# Side-chain changes in an antibody Fv against HPr

The target was the phosphocarrier protein HPr from Planctomycetota: MAEVREIHLELKNEDGLHMRPATLFTELATRFRSKIEVSHKDFVADGKSIMHILMLGAGPGAKLKITASGEDAEDAINAIHDLVAVKMFDLSQEQQ

The starting binder was an antibody Fv: VH: QITLKESGPTLVKPTQTLTLTCTFSGFSLSTDYVVDSWIRQPPGKALEWLASIYGNDVKYYNPSLKSRLTVTKDTSKNQVVLTMTNMDPVDTATYYCARLDESWSEYWGQGTLVTVSS VL: DIQMTQSPSSLSTSVGDRVTITCRASQDTYFFFAWYQQKPGKAPKLLIYDTSKLQSGVASRFSGSGSGTDFTFTISSLQPEDVATYFCQQWSRDGITFGQGTKLEIK

Predicted complex (target, then binder):
């Protein structure tokens, strides 16, 4: 039985979804069984595909819709929210 | 399989504006997940990236050349266009267009030599 | 701007030999790293992307490794058709930079 969870986020980190943030996002998304989709304007990316994420062209201030579908969808969305909205891709604080 | 072909003038005088067109053929459908780039290579020298344009029309330019460059695309014609202003003899090079797709496949045009001289 | 410095600038060796080419980035700005092959009069061909991943259709004798600012390209057993110039490339948020190239020849 699959569940669907959805959040809407604004990118506030300096780089948006470029190289390092994109890598961190896709590495996190791949840890979950749920299908992860990231939407920016008219474009929808597979959240587990680094090339899709990069090609969204989502810079600082971009507004994203992130959808997780699957048995671990809530856990996936919570982890993504933490990475994107709380930590803003800054993992230097993980030791705290 | 896609092919790319650069077209435009092969001889340009100093101070003139160069316009090059990359025409894509062999495509089937959407190009939302691509990055199209212009790269040049002066004879016997390293490759130099000029500009990129993403499927969603986001554009990036080589910072040292940004004031001279404009990249645009026309999806109805399957074309990407580079404009470079104020050409100088040091800009003599082979100009390539290239496409990187979502599966990490990369395709290059054959290149076109542009000579800048009086 | 990130500068890519390759070593050596040229190399002459024998068929069957192991070839190693290194590339150093002037700073670590977290980028994707690639290796290209270019034969005279031809466009570059992507061999290795994302540091170590082989492009489809590329022979398994080619490999890449590295991290930070130091990257290595290896041909495990040189073949006659491998005579070419090899370039490293970085792709970061600030753009793309190529190394100056390593010309590989057979003795």
């Amino acid at each position: 039985m699959a569940e669907v969870r959805e959040i809407h986020l604004e990118l506030k980190n300096e780089d948006g979804l470029h190289m390092r943030p994109a890598t961190l996002f896709t590495e996190l998304a791949t840890r979950f069984r749920s299908k992860i989709e990231v939407s920016h304007k008219d474009f929808v990316a597979d959240g587990k595909s680094i090339m899709h994420i990069l090609m969204l062209g989502a810079g600082p201030g971009a507004k994203l819709k992130i959808t997780a579908s699957g048995e671990d969808a809530e856990d996936a969305i919570n982890a993504i929210h933490d990475l994107v909205a709380v930590k803003m891709f800054d993992l230097s604080q993980e030791q705290q | 399989q896609i092919t790319l072909k650069e077209s435009g003038p092969t001889l340009v005088k100093p101070t003139q504006t160069l316009t090059l067109t990359c025409t894509f053929s062999g495509f089937s459908l959407s190009t939302d997940y691509v990055v199209d780039s212009w790269i040049r290579q002066p004879p016997g020298k390293a490759l130099e990236w000029l500009a990129s344009i993403y499927g969603n029309d986001v554009k990036y330019y080589n910072p040292s050349l940004k004031s001279r460059l404009t990249v645009t695309k026309d999806t109805s014609k399957n074309q990407v266009v580079l404009t470079m202003t104020n050409m100088d003899p040091v800009d003599t090079a082979t100009y390539y267009c290239a496409r990187l797709d979502e599966s990490w496949s990369e395709y290059w045009g054959q290149g076109t030599l542009v000579t800048v001289s009086s | 701007d990130i500068q890519m410095t390759q070593s050596p600038s040229s190399l002459s060796t024998s068929v069957g030999d192991r070839v190693t080419i290194t590339c150093r980035a002037s700073q670590d700005t977290y980028f994707f790293f690639a290796w290209y092959q270019q034969k005279p009069g031809k466009a570059p061909k992507l061999l290795i992307y994302d540091t170590s991943k082989l492009q489809s259709g590329v022979a398994s004798r080619f490999s890449g490794s590295g991290s930070g600012t130091d990257f290595t390209f290896t041909i495990s057993s040189l073949q006659p058709e491998d005579v070419a110039t090899y370039f490293c490339q970085q792709w970061s948020r600030d753009g793309i930079t190529f190394g100056q190239g390593t010309k590989l020849e057979i003795k």

HC and LC mark the binder's heavy and light chains, each numbered sequentially rather than by an antibody convention. All structures and binding effects here were computed, and would need testing at the bench.

The site centred on the target's helical residues M19, M51, L54 and M55, a hydrophobic patch. The HC also reached target H52 and strand residue F43, while the LC met target D15, H18 and R20.

## Trial 1: HC W104->E / LC F32->Y

HC W104 in CDR-H3 lay against target M51, and LC F32 in CDR-L1 against target M19, I50 and L54. Replacing both gave a poorer predicted binder that could not be placed reliably. A carboxylate and a hydroxyl probably suited this nonpolar surface badly, though their effects were not separated.

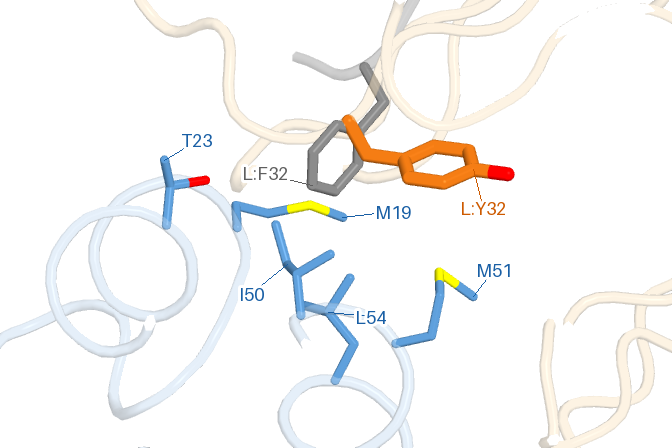
LC F32->Y, old side chain gray and new orange, with target M19, T23, I50, M51 and L54 in blue. These views use one predicted model apiece and draw its polar contacts as dashes; only those that persist from model to model count as bonds in the text.

## Trial 2: HC Y54->W / LC F32->W

Two rings were enlarged: HC Y54 in CDR-H2, which touched target M55, and LC F32 on the hydrophobic patch. Predicted binding was reduced. The binding geometry became uncertain, perhaps because one or both sites lacked room for an indole.

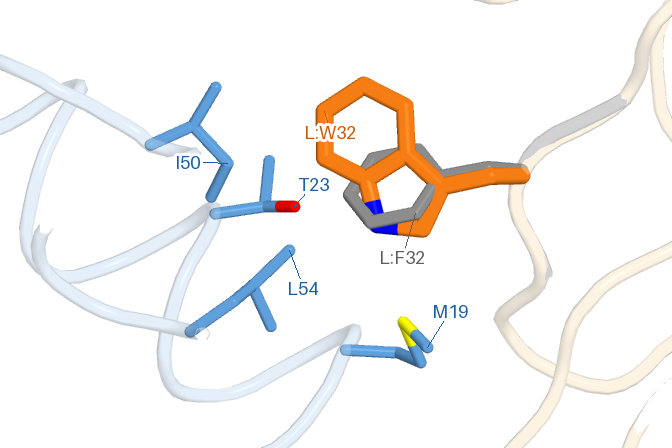
LC F32->W, overlaid on the parent's pose, with target M19, T23, I50 and L54.

## Trial 3: HC D32->M / LC W91->L

HC D32 in CDR-H1 rested on target F43, and LC W91 in CDR-L3 on target M19. The pair of changes was expected to hurt. No dependable pose emerged, but leucine may have left empty some space that tryptophan had filled.

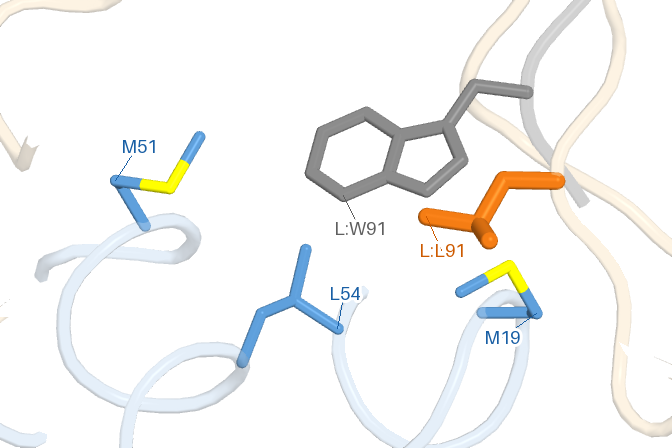
LC W91->L with target M19, M51 and L54.

## Trial 4: HC D32->K

This change reversed the charge beside target F43. The variant was a better predicted binder and became the parent sequence. Lysine touched the same ring, so the contacts alone did not explain the gain. Its long aliphatic stem and positive tip plausibly suited an aromatic neighbour better than a short carboxylate did.

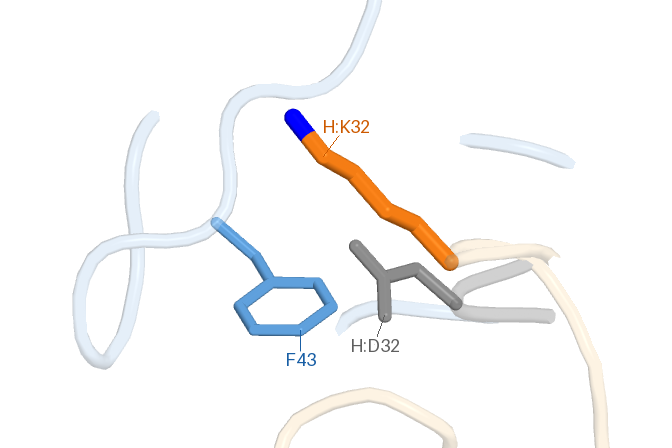
HC D32->K beside target F43.

## Trial 5: LC Y30->R / LC D50->I

In the parent sequence, LC Y30 in CDR-L1 leaned on target R20, while LC D50 in CDR-L2 had no lasting target contact. Together the changes were predicted to be strongly deleterious. The complex could not be modelled with confidence, so repulsion between the new arginine and target R20 was only a plausible cause.

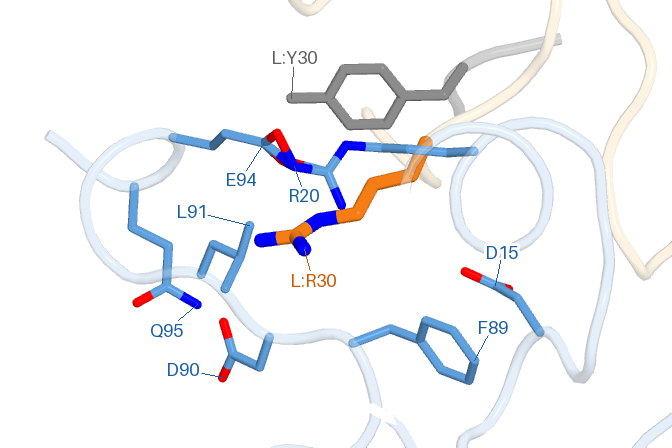
LC Y30->R with target residues including D15 and R20.

## Trial 6: HC N56->L / HC V58->P

In CDR-H2, HC N56 touched target F43 and hydrogen-bonded to the backbone of target L56, while HC V58 met target K41 and G57. Predicted binding was greatly reduced. Neither new residue held a contact and the binder shifted: HC Y54 slid from target M55 and G57 to L54, and HC Y60 lost its bond to the target G57 backbone. Leucine's side chain could not hydrogen-bond, and proline may have distorted the loop.

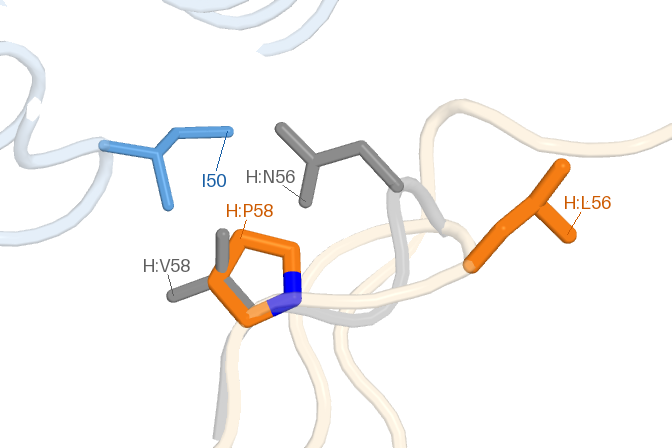
HC N56->L / HC V58->P with target I50, the parent overlaid on the variant's pose.

## Trial 7: HC Y54->L

The ring of HC Y54 covered target M55 and G57. Leucine here was predicted to be damaging. It reached only M55, and although some contacts formed elsewhere, HC V58 left target K41, HC L100 left target M55, and HC Y60 lost its backbone bond. A flat ring probably helped seat the surrounding residues.

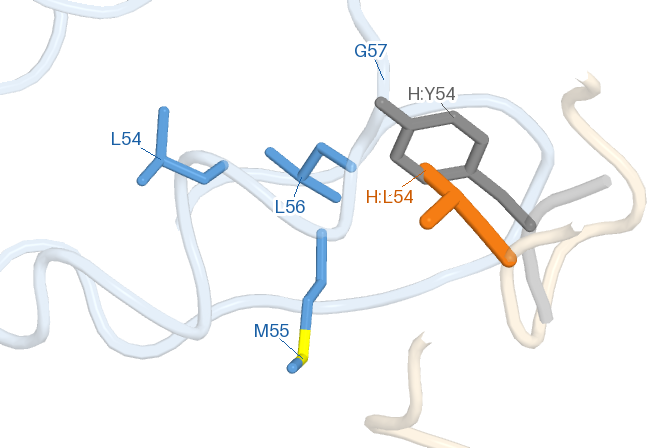
HC Y54->L with target L54, M55, L56 and G57.

## Trial 8: LC F32->G

This change removed the side chain lying against target M19, I50 and L54. The result was a far poorer predicted binder. Glycine made no stable contact and the binder moved, suggesting that the phenyl ring anchored the LC on the hydrophobic patch.

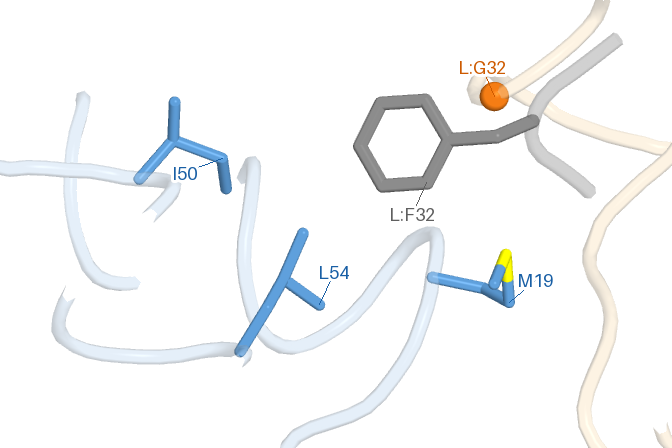
LC F32->G with target M19, I50 and L54.

## Trial 9: HC G55->W / HC N56->D

HC G55 only grazed target F43, while HC N56 lay against it and bonded to the target L56 backbone. These changes were expected to hurt badly, and they left the pose unresolved. Tryptophan may have crowded the turn, or aspartate, lacking asparagine's amide donor, may have broken the backbone bond.

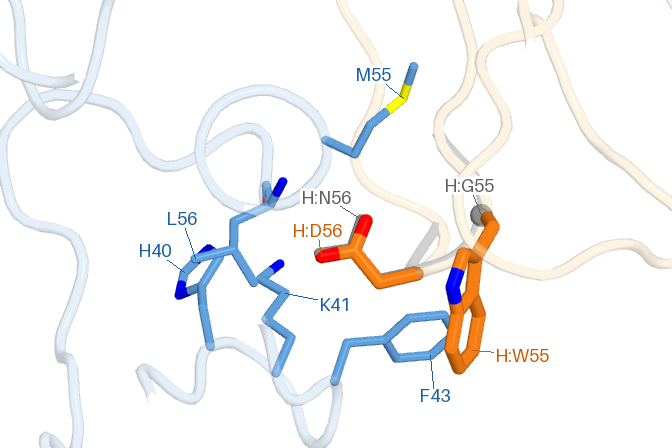
HC G55->W / HC N56->D, overlaid on the parent's pose, with target H40, K41, F43, M55 and L56.

## Trial 10: HC V35->Q / HC N56->I

HC V35 in CDR-H1, which touched target M55, became polar, while the hydrogen-bonding HC N56 became nonpolar. The combination was predicted to be deleterious. The binder adopted a different pose in which neither residue engaged steadily. Each change plausibly mismatched its surroundings, and either could have been responsible.

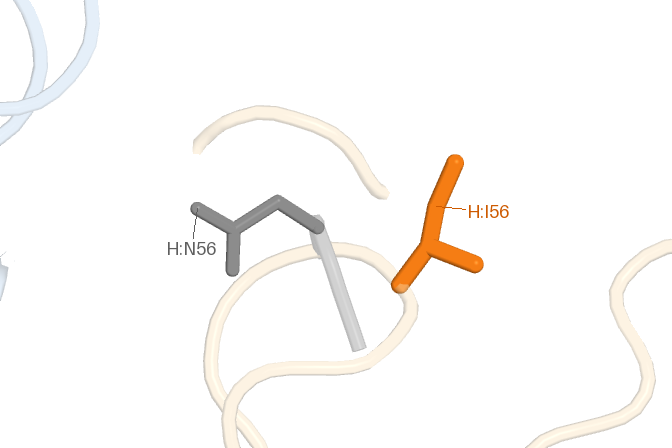
HC N56->I, the parent overlaid on the variant's pose, with no target residue near enough to draw.

## Trial 11: HC D101->Y

HC D101 in CDR-H3 made only glancing contact with target M51 and M55. With tyrosine, predicted binding was reduced. The ring merely brushed M55, and LC R93 lost its packing against target E14. The added bulk gained no real contact, but the cause of the decline was unclear.

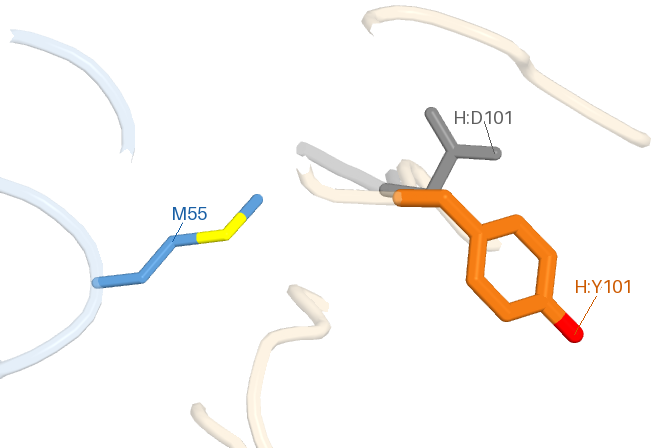
HC D101->Y near target M55.

## Trial 12: LC W91->M

In the parent sequence, LC W91 sat against target L54. Methionine was predicted to be severely damaging, and no trustworthy placement was found. As with leucine in trial 3, a smaller hydrophobic side chain apparently could not stand in for the broad, rigid indole.

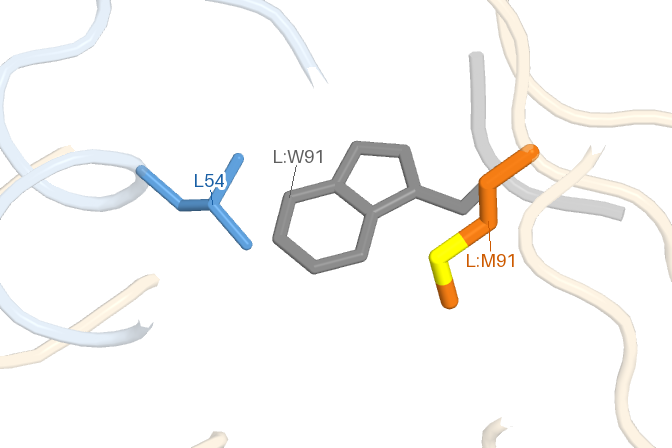
LC W91->M, overlaid on the parent's pose, with target L54.

## Trial 13: HC Y33->T / LC Y30->D

HC Y33 in CDR-H1 touched target V44 and H52 and bonded to the V44 backbone; LC Y30 lay on target R20. The variant was a far better predicted binder, and both changes joined the parent sequence.

HC T33 fitted against target F43 and H52. LC D30 formed a salt bridge with target R20 and hydrogen bonds to the backbone of target M19 and R20, despite the nearby negative charge of target D15. Elsewhere, HC N56 gained a bond to the target H40 backbone and LC W91 met target H18, while LC R93 lost a salt bridge to target E14. Aspartate probably suited the exposed backbone amides at the start of a helix, although neither change was tested alone.

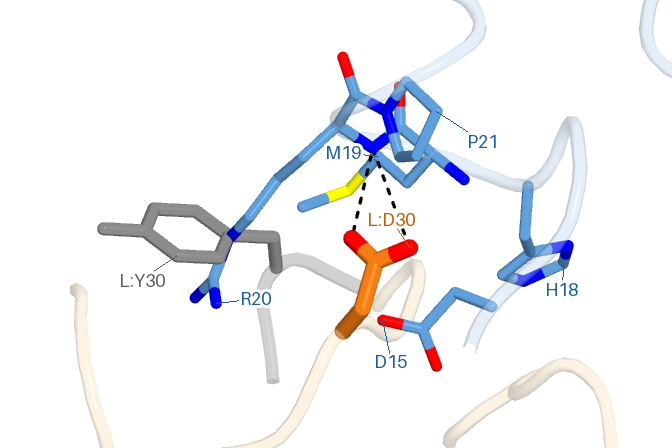
LC Y30->D with target D15, H18, M19, R20 and P21.

## Trial 14: HC V35->I / LC T29->I

HC V35 contacted target M55, and LC T29 in CDR-L1 skimmed target R20. The two isoleucines were expected to hurt. HC I35 still met M55, but HC L100 no longer did, and LC I29 had no steady partner. LC R93 regained its salt bridge to target E14 while losing that residue's backbone and target P60. These mixed shifts offered no clear explanation.

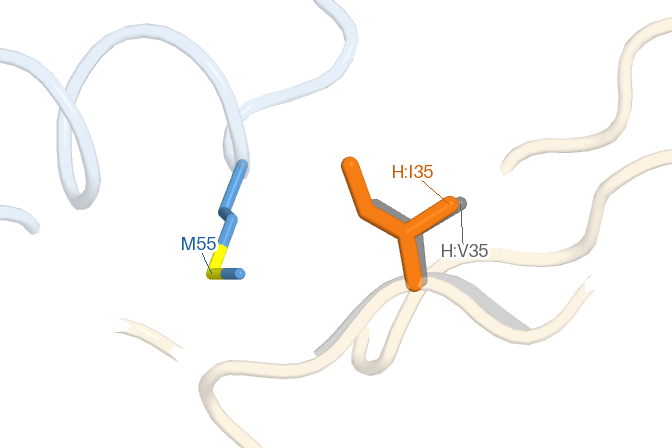
HC V35->I beside target M55.

## Trial 15: HC V35->L / LC R93->Y

HC V35 sat on target M55, while LC R93 in CDR-L3 touched target D15, H18 and P60 and bonded to the target E14 backbone. The pair was predicted to be beneficial and was carried forward. Leucine kept the M55 contact, and tyrosine gave up the backbone bond but added target G59. The ring may have lain better across these loops, or leucine may have fitted M55 more closely.

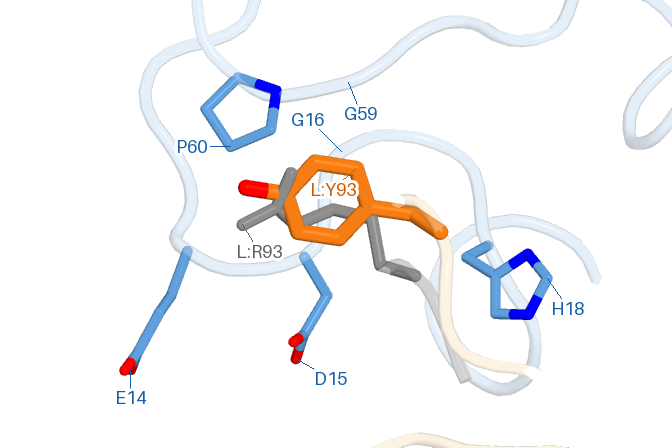
LC R93->Y with target E14, D15, G16, H18, G59 and P60.

## Trial 16: LC Y93->W

LC Y93 spanned target D15, H18, G59 and P60. With tryptophan, predicted binding was essentially unchanged, and the parent sequence kept tyrosine. The indole met the same residues, suggesting that either ring could cover this surface.

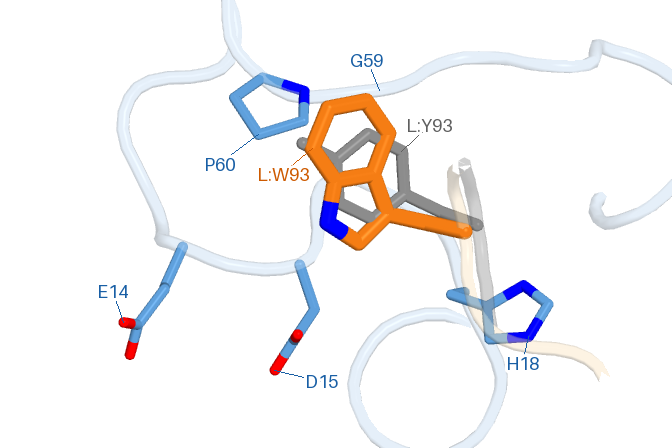
LC Y93->W with target E14, D15, H18, G59 and P60.

## The resulting design

The best design came from trial 15 and combined HC D32->K / HC Y33->T / HC V35->L / LC Y30->D / LC R93->Y. It was a far better predicted binder than the start, with a confidently modelled interface.

Its sequence was: VH: QITLKESGPTLVKPTQTLTLTCTFSGFSLSTKTVLDSWIRQPPGKALEWLASIYGNDVKYYNPSLKSRLTVTKDTSKNQVVLTMTNMDPVDTATYYCARLDESWSEYWGQGTLVTVSS VL: DIQMTQSPSSLSTSVGDRVTITCRASQDTDFFFAWYQQKPGKAPKLLIYDTSKLQSGVASRFSGSGSGTDFTFTISSLQPEDVATYFCQQWSYDGITFGQGTKLEIK

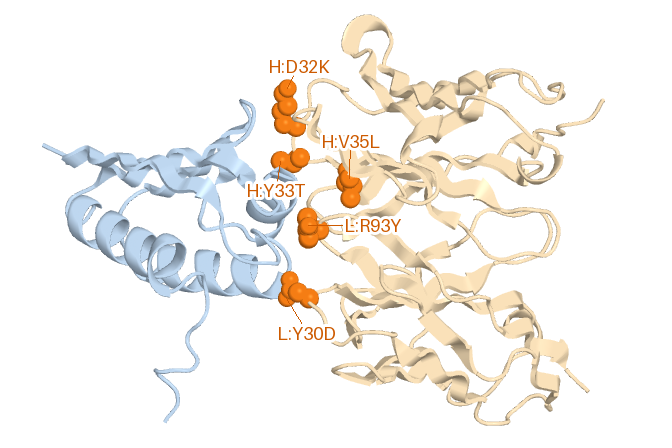
The final complex, target pale blue and binder pale orange, with side chains differing from the start as orange spheres.

## What this target wanted from a binder

The predictions favoured aromatic side chains around the target's hydrophobic helices. Single changes supported LC F32, LC W91 and HC Y54 most directly. HC W104 covered target M51, and aliphatic HC L35 and L100 met target M55.

At the rim, they favoured lysine over aspartate at HC 32, beside target F43, and accepted tyrosine or tryptophan at LC 93. Paired changes pointed, less certainly, to a small threonine at HC 33 and to short polar residues that bonded to the target's backbone: HC N56 to H40 and L56, and LC D30 to M19 and R20. The LC D30 backbone bonds persisted in the final model, whereas its salt bridge did not.

The predictions argued against removing the rings at LC 32, LC 91 or HC 54, and against tyrosine at HC 101. On paired evidence only, they also disfavoured enlarging LC F32 or HC Y54, replacing HC N56, putting polar groups on the methionine patch, and placing a positive charge beside target R20.